Designing a minibinder against a GLPGLI family protein

A binding site built mostly from loops poses a chemical problem. Its nonpolar side chains lie among charged groups and backbone, and a binder must cover the former without stranding the latter away from water. The target here, a GLPGLI family protein from Hymenobacteraceae or possibly one domain of it, presents such a site to a 94-residue minibinder. All structures are computed models, and all outcomes are predictions drawn from them rather than measurements.

Target sequence: MGEKTENHLLRPWAFYNADEQMFSPNKQNRIEYSELIELAMGSPLAGECYWCDSDNKRHKLSGLYGGPPIWNPEGNMVAIPIWNRTLFKGTIQQLSVIDVIKSEWTQYKRTFRILDLRSFRNKIISGYDSPIYDTTPLHFDLSREEIEKRKKI

Starting binder sequence: GVDKFIERVEKFLEVATKLATDDQYYFALAKIAYLLHEIKENKDTDSEKVDKLKKEAKKQAKRLVKTLKKNNKKAKKFYSGFDDDDDDEIFKLD

Co-folded model of the target and the binder:
């Protein structure tokens, strides 16, 4: 685990399982990480990721994840950055979303360098994509974005 | 003030991206750029957070310069006067 006092300053680079953002609003669900590491010098954290449901069952999510996650206010969905390695773009992030009612995992096609998720309301995820030269606002509407893959957990 | 610090970090990044051309430095530079963005976003609303962000930006800049000085002769010469003990010195080389 990393430093616990600085996570709010360096969000994608410092998040911990005990952080409040890991839990759904009613605390019935949570996201848990293991083996968090930097993939390259100074990179945001990457690790194995689990959804822990209201029955305390741990569901391992396929792939390598960043963070922190962001829950919608209803607590039925959580958005989690996922790391992927591509031939042309190198190491990039995409957005994954878990619907905890349907037990359904979705990965969206659009790619980013460093996702910093700030808000999740009405199926719209807002925040930033933070490349070196120009941190750009993120507006990600789940109803309009192209899905790459979807599966039951 | 904070506006002067922002200007200094911007100049630091301008120089550092020219010296740190190897792809291995990408995320380290991105982390400092992220901190700069956060300082700009909070400069008028949260002075306590800005102070913490400034401290972290100095820390990350020092770590990058230390690594650059080990690996790059140009960087070693450019930052030769920089002392790890002086947190503010990193941003005065503009």
């Amino acid at each position: 685990m990393g430093e616990k006092t600085e996570n709010h300053l360096l969000r994608p680079w410092a998040f911990y399982n005990a952080d409040e953002q890991m839990f759904s609003p009613n605390k019935q669900n949570r996201i848990e990480y293991s083996e968090l590491i930097e993939l390259a010098m100074g990179s945001p954290l990457a690790g194995e990721c689990y959804w822990c449901d209201s029955d305390n069952k741990r569901h391992k999510l396929s792939g390598l994840y960043g963070g922190p996650p962001i829950w919608n206010p209803e607590g039925n969905m959580v958005a989690i950055p996922i790391w992927n390695r591509t031939l042309f773009k190198g190491t990039i992030q995409q957005l994954s979303v878990i619907d905890v009612i349907k037990s359904e995992w979705t990965q969206y096609k659009r790619t980013f360098r460093i996702l910093d998720l700030r808000s999740f309301r009405n199926k719209i995820i807002s925040g930033y994509d933070s490349p070196i030269y120009d941190t750009t606002p993120l507006h990600f509407d789940l109803s309009r974005e192209e899905i790459e893959k979807r599966k039951k957990i | 003030g904070v506006d002067k610090f922002i200007e200094r970090v911007e100049k630091f990044l301008e120089v550092a991206t020219k010296l740190a051309t190897d792809d291995q430095y990408y995320f380290a530079l991105a982390k400092i750029a992220y901190l700069l963005h956060e300082i700009k976003e909070n400069k008028d609303t949260d002075s306590e957070k800005v102070d913490k962000l400034k401290k972290e930006a100095k820390k990350q800049a020092k770590r990058l310069v230390k690594t650059l000085k080990k690996n790059n002769k140009k960087a070693k010469k450019f930052y030769s006067g920089f002392d790890d003990d002086d947190d503010d010195e990193i941003f005065k080389l503009d």

The binder initially meets the target mainly through helix 2, with further contacts from helix 3. Each trial mutates the template, meaning the best design so far, and is compared with it.

Trial 1. Ala30Leu enlarges a helix 2 residue that grazes the target's Trp13, Ile114, Ser130 and Ile132. The binder bearing it is predicted to engage the target far less tightly than the template does. No reliable binding arrangement emerges. Alanine's light contacts may reflect a close fit with no room for leucine.

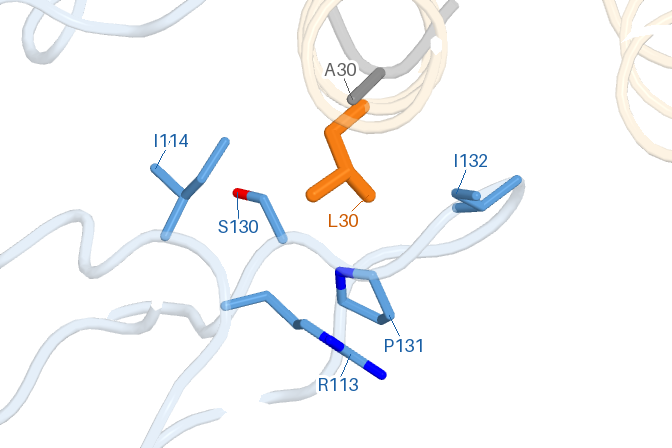
Ala30Leu near the target's Ile114, Ser130 and Ile132, with the old side chain gray, the new one orange and target residues blue. Each close-up shows one of several predicted models, with close polar atoms joined by dashes; the description keeps to bonds found in a majority of the models.

Trial 2. Tyr26Met replaces a helix 2 ring that rests against the target's Arg113 and Ile132. The mutation probably leaves the binder binding less tightly. Methionine keeps Ile132 but gives up Arg113, and the binder's Ala33 loses contact with Ile132. A flat ring likely covers arginine better than a flexible chain does.

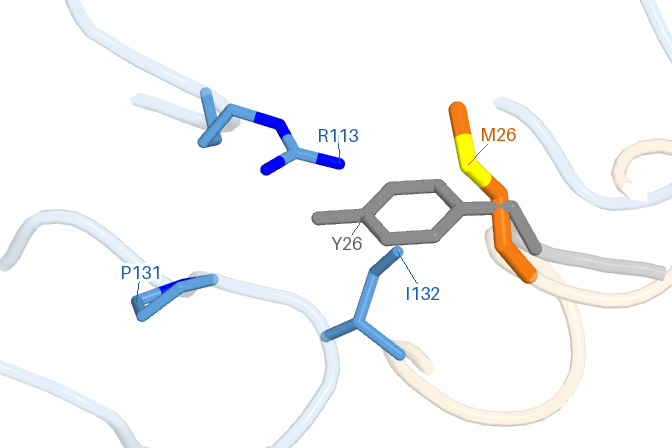
Tyr26Met with the target's Arg113, Pro131 and Ile132.

Trial 3. Ala28Glu and Tyr34Phe alter helix 2, and Glu56Arg alters helix 3. Ala28 brushes the target's Met41 and Gly42; Tyr34 lies against Leu10, Pro12 and Trp13 and hydrogen-bonds to Asp116; Glu56 touches Leu10. Under these mutations, predicted affinity moves sharply downward. The complex cannot be modelled with confidence. A charge crowded against Met41 is one plausible cause, but the three effects cannot be separated.

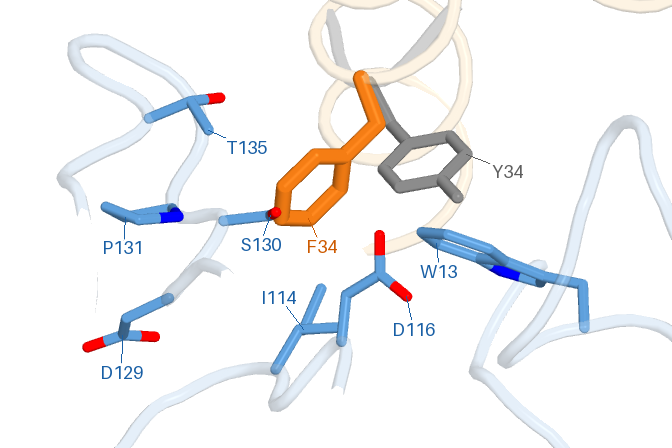
Tyr34Phe, laid onto the template's pose, with the target's Trp13, Asp116 and Pro131.

Trial 4. Lys31Ala in helix 2 accompanies Lys52Glu and Glu56Thr in helix 3. Lys31 contacts the target's Leu10 and Trp13, Lys52 contacts Leu9, and Glu56 contacts Leu10. Relative to the template, predicted binding deteriorates greatly, and the binder's placement becomes uncertain. Long charged side chains have nonpolar stems, so shortening them may uncover this greasy patch, although no single mutation can be blamed.

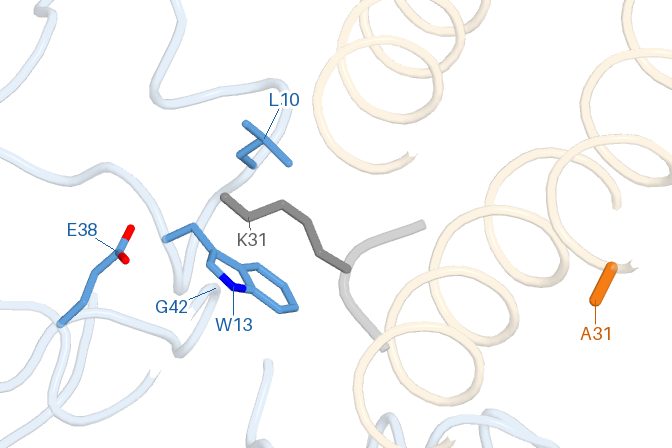
Lys31Ala, laid onto the template's pose, with the target's Leu10, Trp13, Glu38 and Gly42.

Trial 5. Leu29Trp changes a helix 2 residue that sits against the target's Ile132. In the prediction, binding worsens. Tryptophan only skims Ile132, and new contacts elsewhere, including a hydrogen bond from the binder's Tyr26 to the target's Ser130, do not compensate. The rigid ring probably fits this spot less well than leucine.

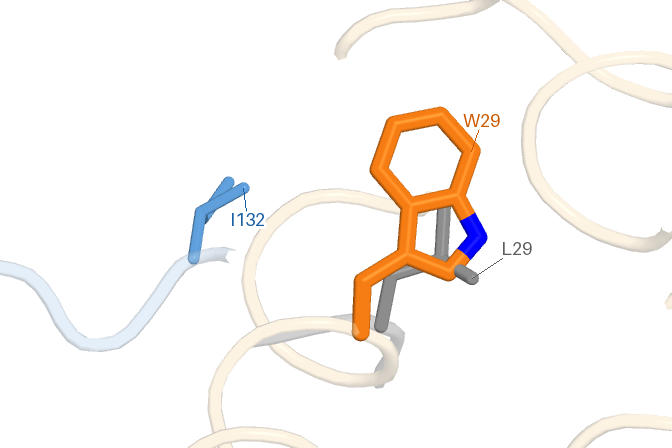
Leu29Trp with the target's Ile132.

Trial 6. Leu53Val shortens a helix 3 side chain that touches the target's Leu9. Versus the template, this variant is probably about an equally good binder. Valine still reaches Leu9, which may explain the tolerance, and the binder's Lys31 gains a salt bridge to the target's Glu38. The template keeps leucine.

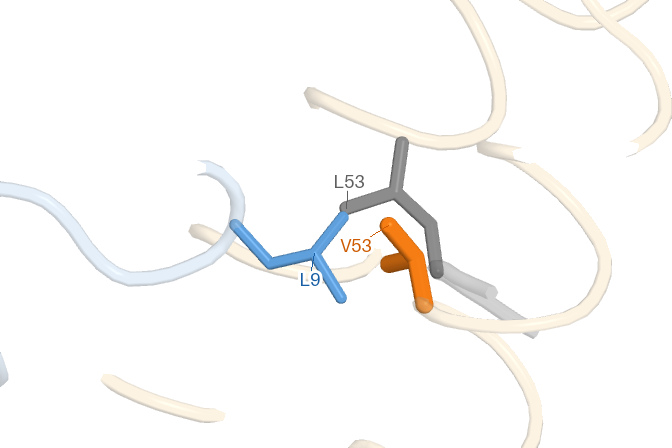
Leu53Val with the target's Leu9.

Trial 7. Phe27Met replaces a helix 2 ring nestled among the target's Gly42, Ser43, Pro44, Trp83 and Ile114. The binder bearing it is expected to engage the target much less tightly than the template does. Modelling finds no dependable pose. Methionine is also hydrophobic, so this pocket appears to need a ring's breadth and rigidity.

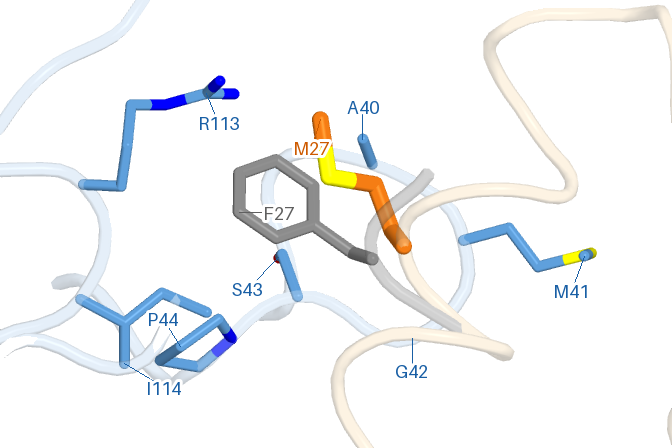
Phe27Met, laid onto the template's pose, with the target's Gly42, Ser43, Pro44 and Ile114.

Trial 8. Glu38Pro changes a helix 2 residue that forms a salt bridge with the target's Arg118 but lies near the like-charged Asp116. Lys52Arg changes a helix 3 contact with Leu9. The pair probably leaves binding about as tight as before. Pro38 now meets Leu9, while Arg52 grazes the target's Glu3. Losing an attraction and a repulsion together may roughly balance. Neither mutation is kept.

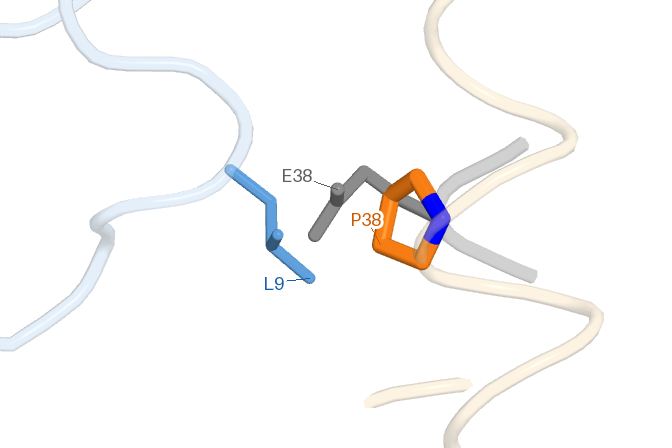
Glu38Pro with the target's Leu9, the earlier binder laid onto the new pose.

Trial 9. Phe27Tyr adds a hydroxyl to the ring that lies among the target's Gly42, Ser43, Pro44, Trp83 and Ile114. Under this mutation, predicted affinity moves upward. Tyrosine preserves those contacts and also reaches Ala40, while the binder's Lys31 picks up the target's Gly42. The longer side chain may fill the pocket better in this pose. This variant becomes the template.

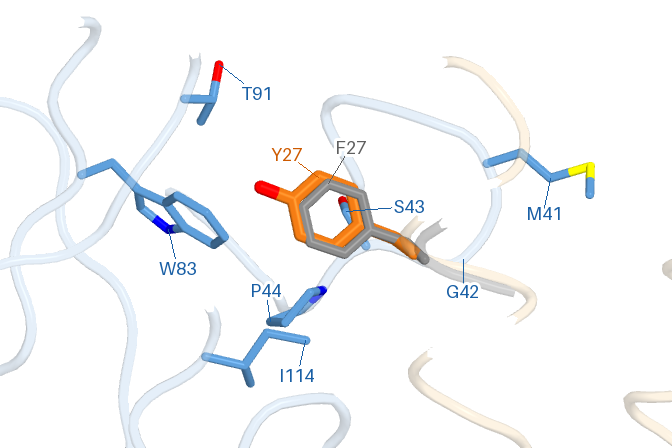
Phe27Tyr with the target's Gly42, Ser43, Pro44, Trp83 and Ile114.

Trial 10. Tyr26Phe and Tyr27Phe remove neighboring hydroxyls, and Glu48Lys reverses a helix 3 charge that has no lasting target contact. Tyr26 here hydrogen-bonds to the target's Arg113 and touches Ile132; Tyr27 occupies the Pro44 pocket. Relative to the template, predicted binding deteriorates. Phe26 gains Ile114 but lacks the hydrogen bond, and Phe27 loses Ala40. Undoing the previous gain may account for the decline, though the other mutations could contribute.

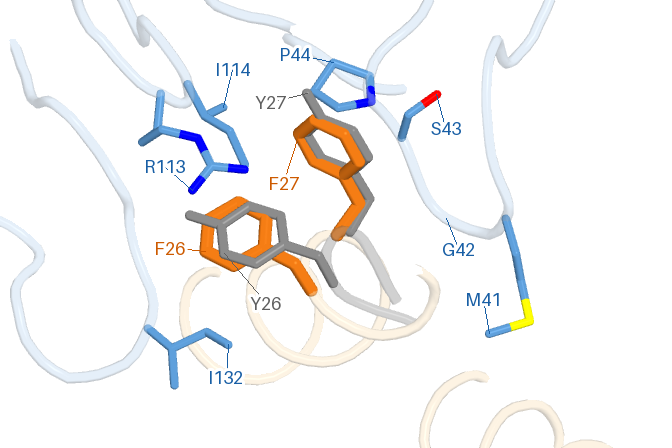
Tyr26Phe and Tyr27Phe with the target's Pro44, Arg113, Ile114 and Ile132.

Trial 11. Tyr34Thr is paired with Glu48Lys. Tyr34 covers the target's Leu10, Pro12 and Trp13 and hydrogen-bonds to Asp116 and Arg118, whereas Glu48 makes no regular contact. In the prediction, binding improves. The binder shifts, placing Thr34 against Leu9, Leu10 and Ile132. Its Asp23 forms a salt bridge with the target's Arg113, and its Tyr26 trades Ile132 for Tyr133 and a hydrogen bond to Ser130. The smaller threonine plausibly permits this reseating, but an indirect role for Lys48 cannot be excluded. Both mutations enter the template.

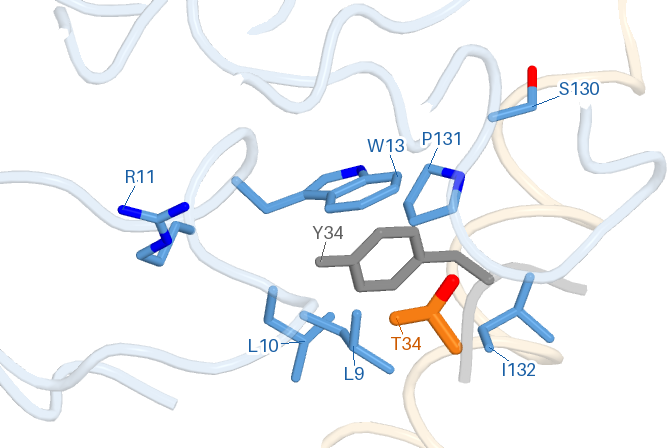
Tyr34Thr with the target's Leu9, Leu10, Trp13 and Ile132.

Trial 12. Tyr27Phe is combined with Gln60Glu in helix 3 and Phe82Leu in a loop. Tyr27 sits in its pocket, now hydrogen-bonded to the target backbone at Thr91 and Arg113. Gln60 brushes Gly42, and Phe82 has no persistent contact. Versus the template, this variant is probably the stronger binder. Phe27 gives up the hydrogen bonds but adds packing against Ala40, Gly42 and Thr91, so the preferred ring may depend on the pose. Glu60 lies near the target's like-charged Glu38, and Leu82 remains uninvolved, so their contacts offer no explanation. All three are carried forward, with no individual credit.

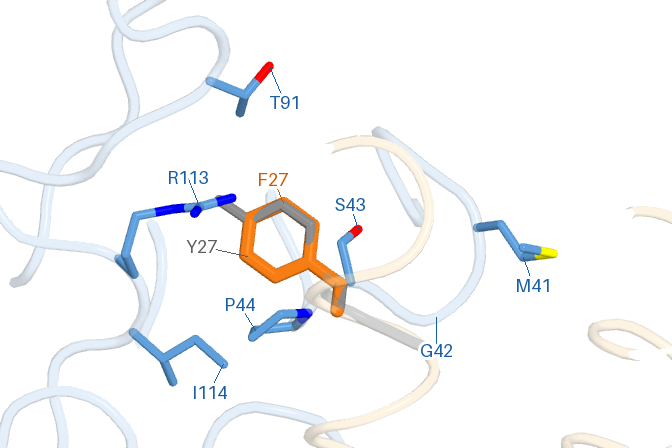
Tyr27Phe with the target's Gly42, Pro44, Thr91, Arg113 and Ile114.

Trial 13. Ala28Ser changes a residue now pressed against the target's Met41. It comes with Asn72Pro in a loop and Lys77Glu in helix 4, both at positions without sustained target contact. The binder bearing them is predicted to engage the target far less tightly than the template does. Ser28 only skims Met41 and Gly42, the binder's Tyr25 loses Met41, and its Tyr26 loses Tyr133 and Asp134. A hydroxyl may suit methionine poorly, or proline may distort the binder.

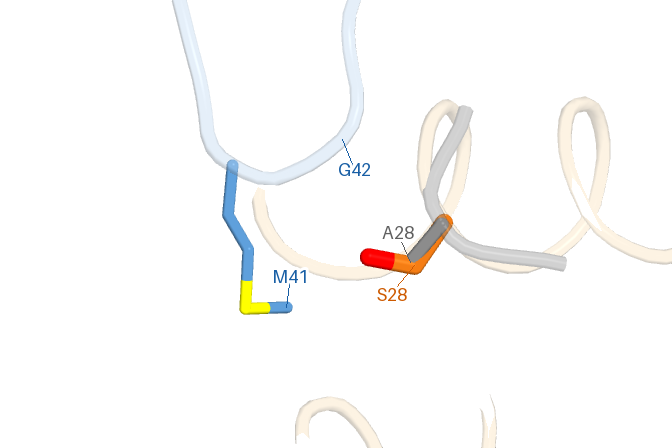
Ala28Ser with the target's Met41 and Gly42.

Trial 14. Tyr26Phe joins Lys49Leu in helix 3 and Phe78Ala in helix 4. Tyr26 contacts the target's Arg113, Ile114, Tyr133 and Asp134 and hydrogen-bonds to Ser130. Lys49 grazes Lys4, and Phe78 has no consistent contact. The mutations probably leave binding about as tight as before. Phe26 retains Arg113, Ile114 and Tyr133, and Leu49 brushes His8. The ring at position 26 seems to matter more than its hydroxyl. The template is unchanged.

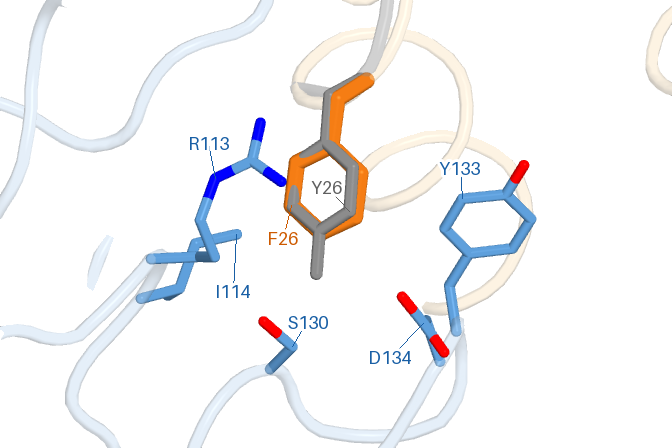
Tyr26Phe with the target's Arg113, Ile114, Ser130, Tyr133 and Asp134.

Trial 15. Tyr26Phe, Ala28Ser and Asn72Pro are combined. Tyr26 spans the target's Arg113 and Tyr133, Ala28 rests on Met41, and Asn72 makes no lasting contact. Under these mutations, predicted affinity moves sharply downward. Phe26 now contacts only Arg113 and Ile132, and both Ser28 and the binder's Tyr25 fail to pack against Met41. Since Phe26 is tolerated in trial 14, suspicion falls on Ala28Ser and Asn72Pro, shared with trial 13 and never tested apart.

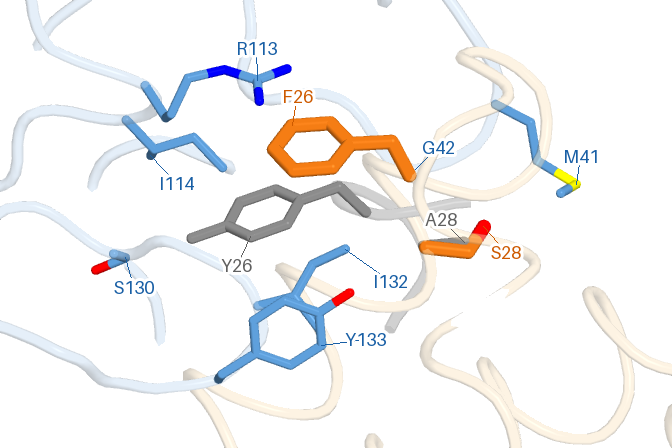
Tyr26Phe and Ala28Ser with the target's Met41, Arg113, Ile132 and Tyr133.

The best design overall comes from trial 12 and carries Tyr34Thr, Glu48Lys, Gln60Glu and Phe82Leu relative to the start. It is predicted to bind far more strongly than the starting design, and its interface is modelled with confidence.

Final binder sequence: GVDKFIERVEKFLEVATKLATDDQYYFALAKIATLLHEIKENKDTDSKKVDKLKKEAKKEAKRLVKTLKKNNKKAKKFYSGLDDDDDDEIFKLD

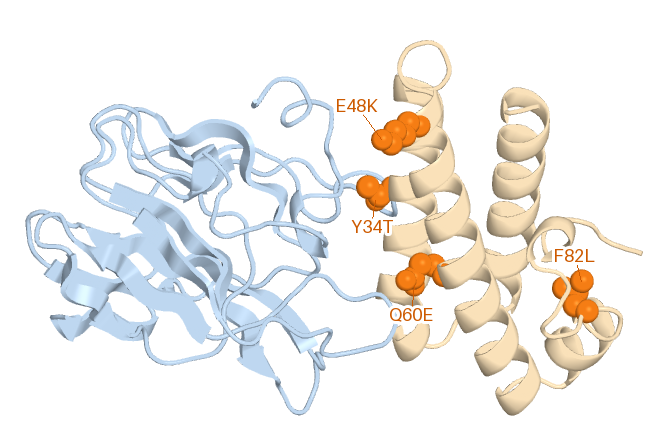
The final complex, with the target pale blue, the binder pale orange and side chains that differ from the start as orange spheres.

For this target, the predictions favor a helix 2 anchored by two aromatic rings. Binder position 27 needs phenylalanine or tyrosine in the pocket around the target's Pro44, Trp83 and Ile114, and position 26 needs a ring against Arg113. Small residues suit the surrounding surface: alanine at 30, probably alanine at 28 against Met41, and threonine at 34, in the company of Lys48, against Leu9, Leu10, Trp13 and Ile132. Leucine at 29 and the long stem of Lys31 are worth retaining. In the final model, the binder's Asp23 and Arg63 also form salt bridges with the target's Arg113 and Glu38, respectively, though neither is tested directly.

The predictions argue against methionine in place of either ring and against added bulk at 29 or 30. With less certainty, because these mutations come only in groups, they also discourage polar residues at 28, proline at 72, and stripping the long side chains that cover the target's Leu10 and Trp13.